The target was the MlpB protein, or possibly one domain of it. Its site combined a hydrophobic stretch near the N-terminus with a largely nonpolar patch formed by strands, loops and a helix near the C-terminus.

Target sequence: MKTIFRNTCIILFSATALYACNKEIPKSQEPITEQKPQPKASSGKYVKGSHVPTETVCMVNNAYMGKKQIEVPHNGKTYYGCCEMCVKRIPTDKTVREAIDPYSGKTVDKADAYIVMISDEGEVAYFENEENYNKFLTQNS

The starting binder, an 80-residue minibinder with three helices: QSEPQRVVRRIQRMYRRMRKSRLRPSVRKYWRRFMRVARKFERLYRKYLRAGDKKKLRKAARKSLRKAIKYYVKFLLNNN

Co-folded model of the target and the binder:
Amino acid sequence: MKTIFRNTCIILFSATALYACNKEIPKSQEPITEQKPQPKASSGKYVKGSHVPTETVCMVNNAYMGKKQIEVPHNGKTYYGCCEMCVKRIPTDKTVREAIDPYSGKTVDKADAYIVMISDEGEVAYFENEENYNKFLTQNS
Amino acid sequence: QSEPQRVVRRIQRMYRRMRKSRLRPSVRKYWRRFMRVARKFERLYRKYLRAGDKKKLRKAARKSLRKAIKYYVKFLLNNN
């Protein structure tokens, strides 16, 4: 089981060329996050399931950061990154600018997305719009 | 520490937590669905690489991947 689990994860990561996984676990600040089920977000304003402001998200790490991130203009849209390396990567790597809407399975541009916090650790998912998120919540199965 | 190694370690930690924890039935259902579809994706992706980019295999692999993302997000939203 461990071997199969690890192989599955590696293959999911390796398929990112097909826009597979921009689900890199949030770089989430070294803290001792594994054992604690929920570190409090620094703002405390948003919880799992909340729509979060676009500018508070690091789009490379796919994480709610609790404060405004570094603006990265690109091709008439605005993206956000949490560090210098993230900021440099956004203009050069389409895979960090796009995500898969979990409801429709379609590609969405992160700059235009309805962004939802999906874990207490601040991981986010990107929906095309609020309607898709509401449908996702009520989707059977 | 490359990015791939970080992703693998994160998922291994999640697996250990799942094994140690008694998940509610609804949460466990989404985790099982995710694992089943992720394994299906792995098999299709390996076939795709061996077969030299066959369109049917690419489409099937992408379909499994979209389902895996859906169940993963469902799992996270319901994991209390």
């Amino acid at each position: 089981m461990k071997t199969i689990f690890r192989n599955t994860c590696i293959i999911l990561f390796s398929a990112t060329a097909l826009y597979a996984c921009n689900k890199e676990i949030p770089k989430s600040q070294e803290p001792i996050t594994e054992q604690k089920p929920q570190p409090k977000a620094s703002s405390g304003k948003y919880v799992k399931g909340s729509h979060v402001p676009t500018e508070t998200v690091c789009m490379v790490n796919n994480a709610y950061m609790g404060k405004k991130q570094i603006e990265v203009p690109h091709n008439g849209k605005t993206y956000y990154g949490c560090c210098e390396m993230c900021v440099k990567r956004i203009p050069t790597d389409k895979t960090v600018r796009e995500a898969i809407d979990p409801y429709s399975g379609k590609t969405v541009d992160k700059a235009d997305a309805y962004i939802v916090m999906i874990s207490d650790e601040g991981e986010v998912a990107y929906f095309e719009n609020e309607e898709n998120y509401n449908k996702f919540l009520t989707q059977n199965s | 520490q490359s990015e791939p190694q970080r992703v693998v370690r994160r998922i291994q930690r999640m697996y250990r937590r799942m094994r140690k924890s008694r998940l509610r039935p609804s949460v466990r259902k989404y985790w099982r669905r995710f694992m089943r579809v992720a394994r299906k994706f792995e098999r299709l992706y390996r076939k795709y690489l061996r077969a030299g980019d066959k369109k049917k295999l690419r489409k099937a692999a992408r379909k499994s991947l979209r389902k895996a993302i859906k169940y993963y997000v469902k799992f996270l939203l319901n994991n209390n």

All structures and outcomes here were computed rather than measured, with binding predicted from how a model scored each interface.

At the start, binder helices 1 and 2 lay against the target's N-terminal stretch, including Phe5, Ile11 and Phe13. Helix 3 covered target Ile100, Pro102, Ile118, Ala125 and Phe136. Each variant was made by mutating the best binder so far, called the baseline.

Glu3 to Arg, Arg33 to Lys and Arg62 to Ala together scored level with the baseline. Position 3 had no steady contact either way, and position 33 lost only a faint touch on target Ser141. Arg62 had packed against target Tyr19, which Ala62 reached through a backbone hydrogen bond instead. The mutations were not kept.

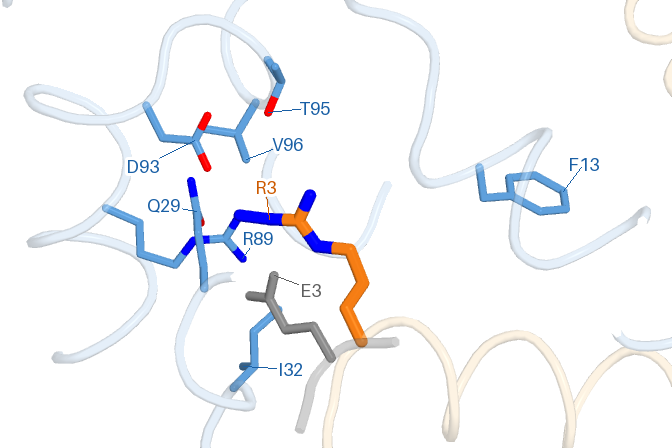
Glu3 to Arg, with the old side chain gray, the new one orange and target residues, including Phe13, Arg89 and Asp93, blue. Here and below, any dashes link polar atoms that lie close in one sampled model; a bond that most other predictions lack is treated as absent in the text.

Gln12 to Ser, Glu42 to His and Arg62 to Glu left the score about unchanged. Glu42 had hydrogen-bonded to target Thr8 and rested on target Ile11, whereas none of the new residues held a steady contact. The pose shifted and shed further packing, suggesting that these N-terminal contacts were dispensable.

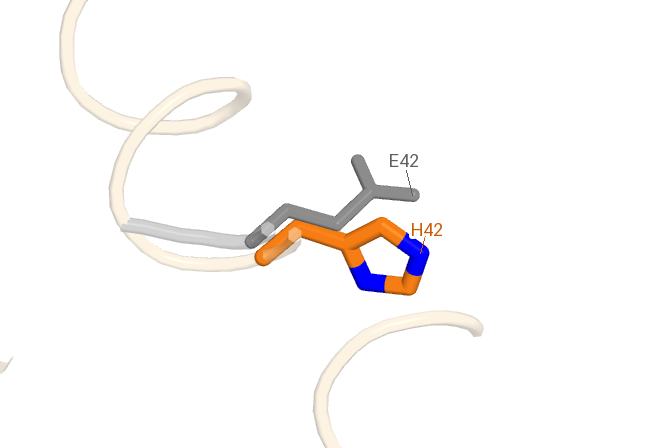
Glu42 to His, with the old binder overlaid on the new pose and no target residue near enough to draw.

With Lys20 to Arg, the variant roughly matched the baseline. The swap preserved a positive charge on helix 1, and neither side chain engaged the target.

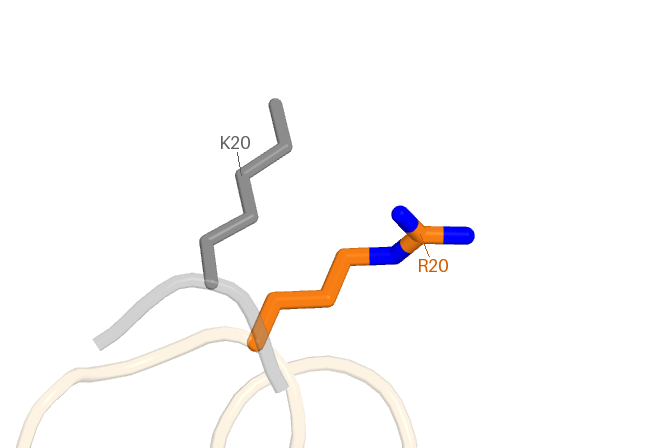
Lys20 to Arg, with the old binder overlaid on the new pose and no target residue in range.

Val8 to Ile, Gln12 to Arg and Ala38 to Val scored on a par with the baseline. Position 8 lost its packing against target Arg6, and none of the larger side chains found a steady partner. As the pose shifted, binder Ile11 and Trp31 lost contacts while binder Met14 and Phe41 gained some, perhaps an even trade.

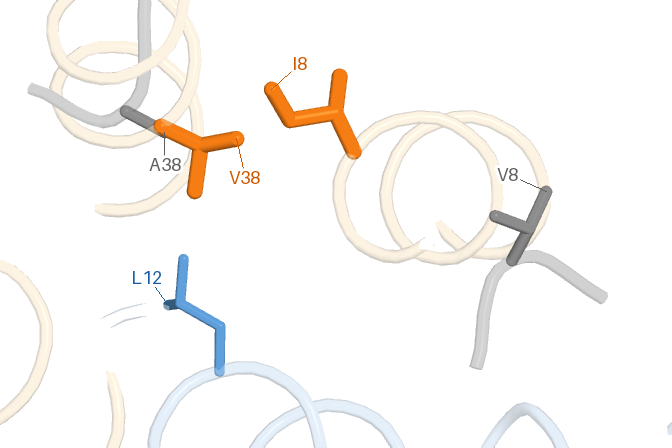
Val8 to Ile and Ala38 to Val, shown with target Leu12.

Leu77 to Asp scored far below the baseline and was discarded. On helix 3, the leucine had nestled against target Ile118 and Phe136; with aspartate, the binder could not be placed with confidence. The likely reason was the cost of stripping water from a carboxylate against a nonpolar surface.

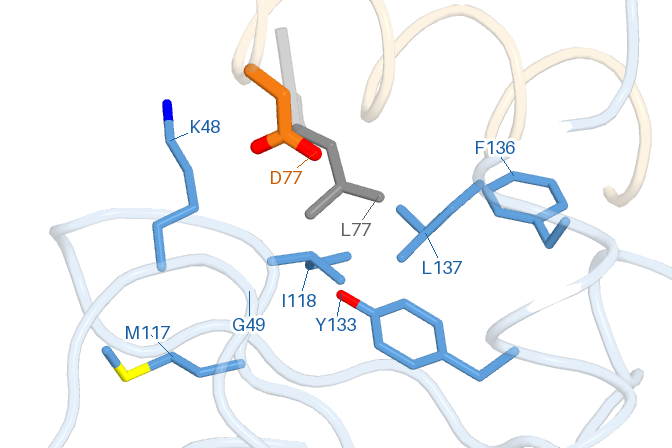
Leu77 to Asp, overlaid on the earlier pose near target Ile118, Tyr133 and Phe136.

Lys70 to Val came out below the baseline and was dropped. Both residues touched target Phe136, but the pose shifted and binder Val8 and Ile11 lost N-terminal contacts. A short, β-branched valine may have suited helix 3 less well than a long, flexible lysine.

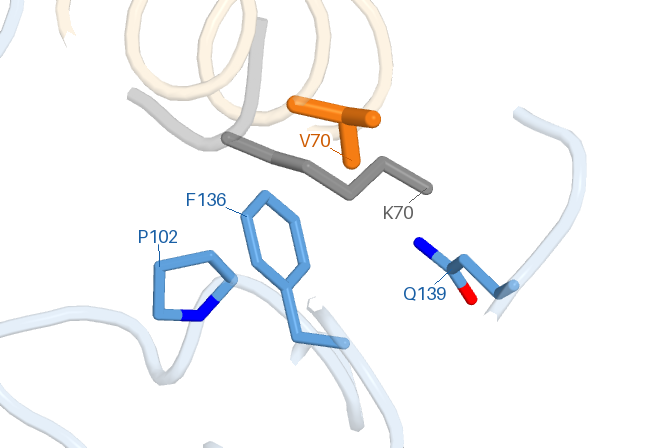
Lys70 to Val beside target Pro102, Phe136 and Gln139.

Tyr15 to Ile, Arg19 to Tyr and Asn79 to Trp made little difference to the score. Position 15 lost its hold on target Phe5 in a shifted pose, and position 19 remained unengaged. Position 79 kept its hydrogen bond to target Lys48, which ran through the backbone and so survived a very different side chain.

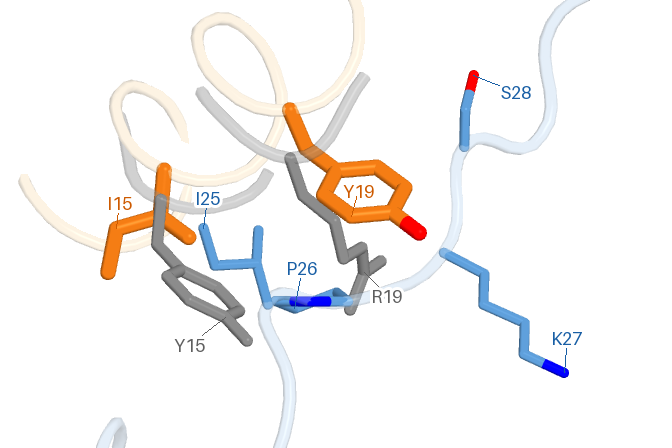
Tyr15 to Ile and Arg19 to Tyr, shown with target Ile25, Pro26, Lys27 and Ser28.

Val7 to Arg scored about even with the baseline, still the starting design. Arginine retained the packing on target Phe13 and added a salt bridge to target Glu123. Such pairs often yield little where water competes for both charges.

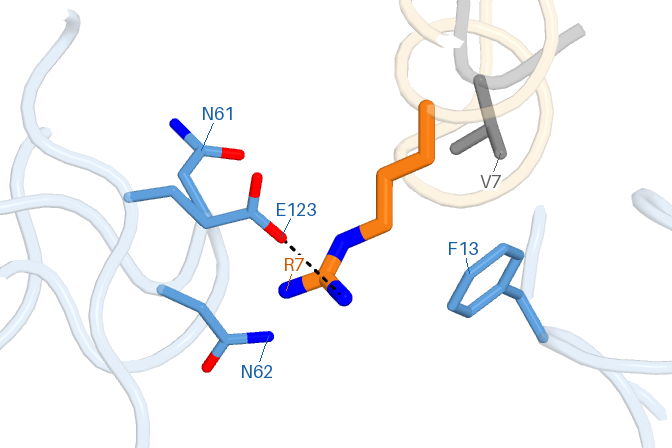
Val7 to Arg near target Phe13 and Glu123.

Glu3 to Ile, Arg13 to Glu and Leu76 to Met scored above the baseline, and all three were carried forward. Positions 3 and 13 had no steady contacts before or after. Met76, like leucine, leaned on target Ile118 and made a backbone hydrogen bond to target Lys48. The binder took a different pose, but these contacts did not explain the gain, and no single mutation could be credited.

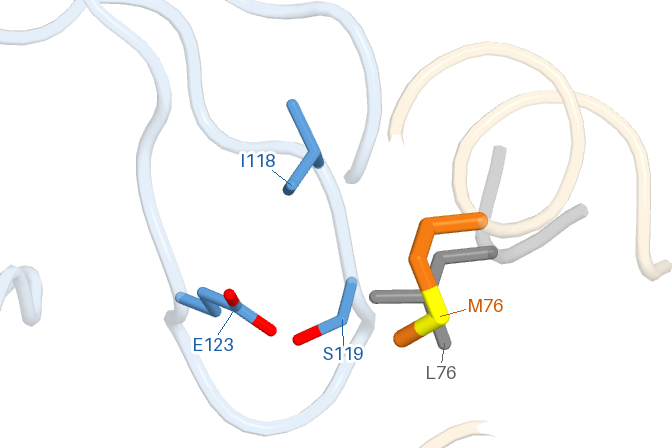
Leu76 to Met beside target Ile118, Ser119 and Glu123.

Leu49 to Ala lifted the score above that new baseline and was also kept. Neither residue held a target contact, but the pose shifted and binder Tyr45, one turn away on helix 2, gained packing on target Phe13. The smaller side chain may have let the helix settle differently.

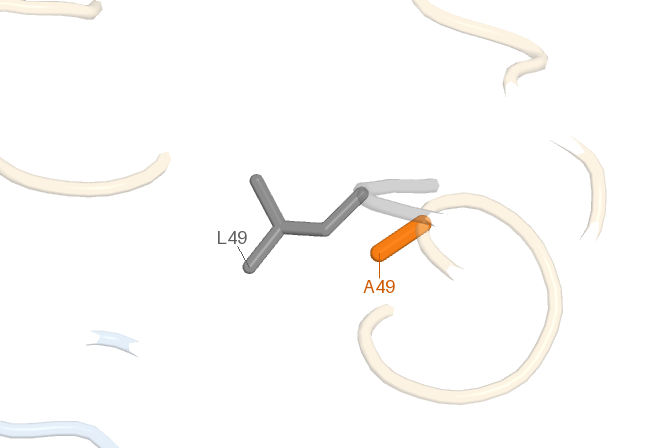
Leu49 to Ala, with the old binder overlaid on the new pose and no target residue close by.

Gln12 to Arg scored much like the baseline. In the current pose, Gln12 lay against target Ile10 and hydrogen-bonded to its backbone, while arginine only grazed target Leu18. The glutamine's contacts therefore appeared to be optional.

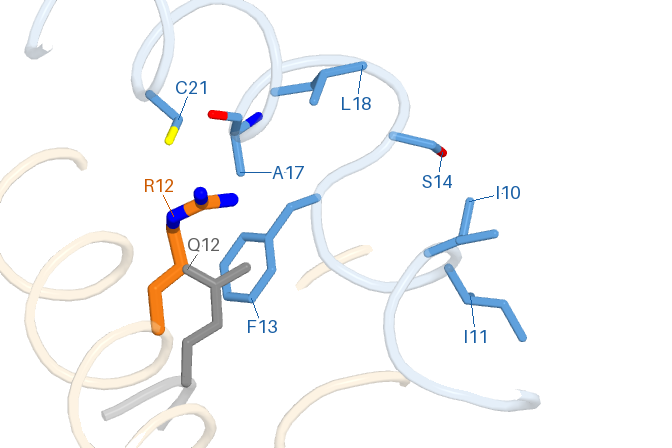
Gln12 to Arg near target Ile10, Phe13 and Leu18.

Arg9 to Trp, Arg19 to Tyr and Ile69 to Val fell far below the baseline and were rejected. Trp9 merely brushed target Glu123, Tyr19 had no steady partner, and Val69 still met target Ile100 and Pro102. The pose shifted, taking binder Val8 and Glu42 off target Phe13. Tyr19 had been tolerated on the starting design, so the bulky tryptophan or the shorter valine seemed likelier causes, though neither was tested alone.

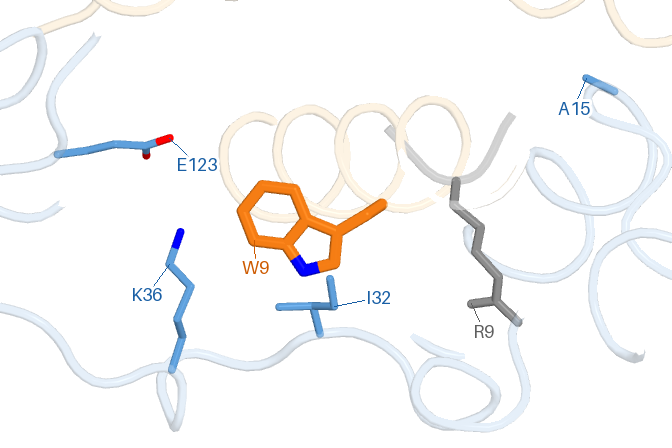
Arg9 to Trp near target Ala15, Ile32, Lys36 and Glu123.

After Tyr15 to Leu, the score stayed about where it was. Tyrosine had hydrogen-bonded to the backbone of target Phe5 and touched target Ile10. Leucine, which has no hydroxyl, settled on target Thr8 instead. Binder Val8 also left target Phe13, so that loss alone seemed harmless.

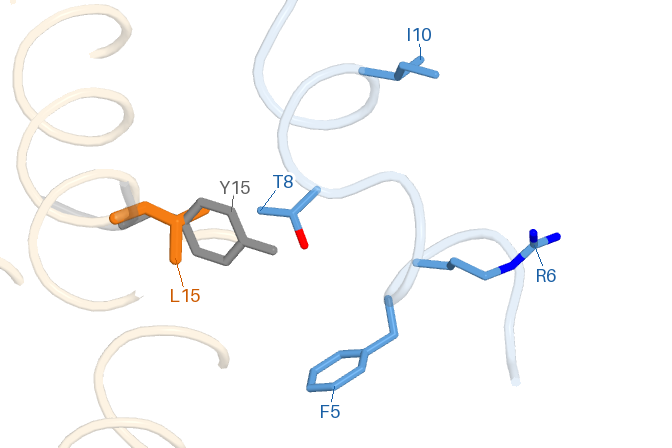
Tyr15 to Leu among target Phe5, Arg6, Thr8 and Ile10.

Arg66 to Ser roughly tied with the baseline. Arginine had stretched across target Ile100 and Gly105, which the short serine hardly reached. The pose shifted and binder Val8, Glu42 and Tyr45 all left target Phe13, casting doubt on the Tyr45 contact as the source of the gain from Ala49.

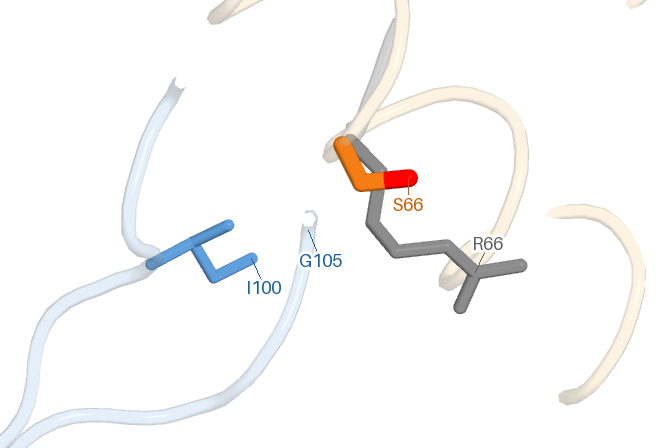
Arg66 to Ser beside target Ile100 and Gly105.

Arg17 to Glu, Arg66 to Lys and Lys70 to Arg scored neither clearly above nor below the baseline. Position 17 exchanged a salt bridge with target Glu123 for a nearby like charge, and Lys66 retained only target Gly105. In the shifted pose, Arg70 gained a hydrogen bond to target Gln139, which may have offset those losses.

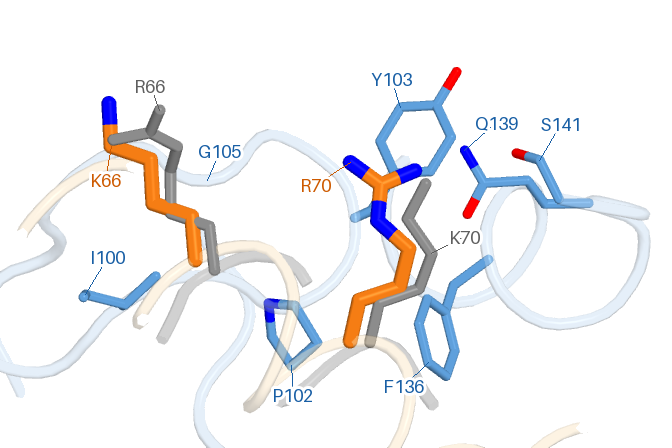
Lys70 to Arg and Arg66 to Lys near target Ile100, Gly105, Phe136 and Gln139.

Gln12 to Arg, Ala49 to Lys and Met76 to Lys scored below the baseline and were not kept. Arg12 lost the contacts with target Ile10, and Lys49 made none. Lys76 stayed against target Ile118 and formed a salt bridge with target Glu123 as the pose shifted. Since Arg12 alone had been neutral, the cost plausibly came from restoring bulk at position 49 or bringing charge to the nonpolar patch at position 76.

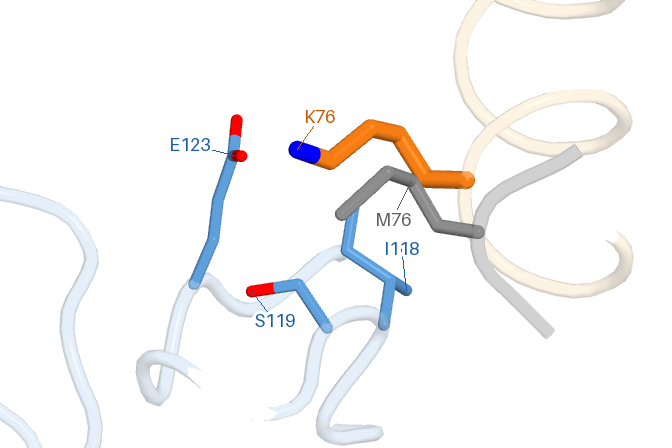
Met76 to Lys beside target Ile118, Ser119 and Glu123.

Val8 to Met, Gln12 to Tyr and Arg66 to Leu gave about the same score as the baseline. Position 8 left target Phe13, and position 12 moved from target Ile10 to target Phe5 in a shifted pose. Leu66 covered target Ile100 and Gly105 as arginine had, suggesting that this contact needed no charge.

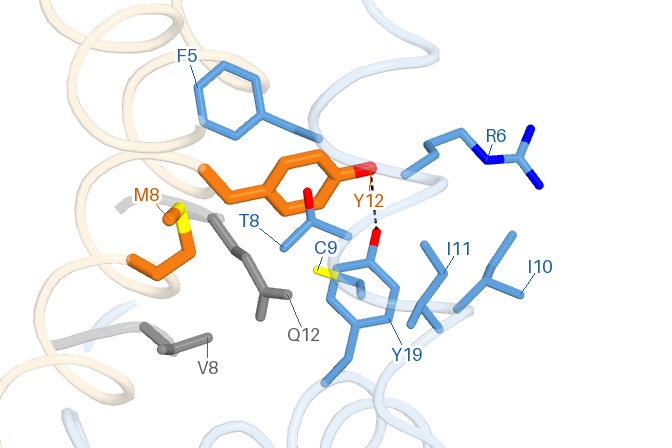
Gln12 to Tyr and Val8 to Met near target Phe5, Thr8 and Ile10.

The best design carried Glu3 to Ile, Arg13 to Glu, Leu49 to Ala and Leu76 to Met. It scored far above the start, and its interface was predicted with confidence.

Its sequence: QSIPQRVVRRIQEMYRRMRKSRLRPSVRKYWRRFMRVARKFERLYRKYARAGDKKKLRKAARKSLRKAIKYYVKFMLNNN

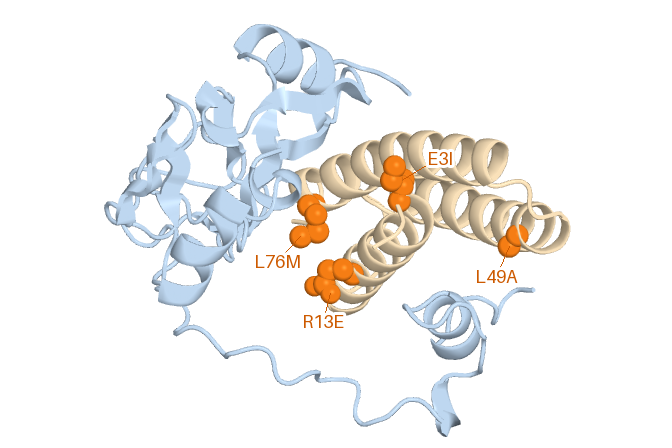
The whole final complex, with the target pale blue, the binder pale orange and side chains that differ from the start as orange spheres.

Overall, the predictions favored a binder anchored by the nonpolar face of helix 3. Binder Leu65 and Ile69 covered target Ile100, while binder Val73, Met76 and Leu77 covered the patch around target Ile118 and Phe136. The case for a hydrophobic side chain was clearest at position 77; Leu65 and Val73 were never varied. At the rim, binder Tyr72 hydrogen-bonded to target Glu123, binder Lys74 to the backbone of target Phe136 and Gln139, and binder Asn79 and Asn80 to target Lys48.

The predictions also favored a small residue at binder position 49 and a long one, lysine or arginine, at position 70. Binder position 66 and many contacts with the target's N-terminal stretch tolerated change, and added salt bridges brought no evident gain. The things to avoid were aspartate at position 77 and valine at position 70 and, less certainly because they came in combinations, lysine at 49 or 76, tryptophan at 9 and valine at 69.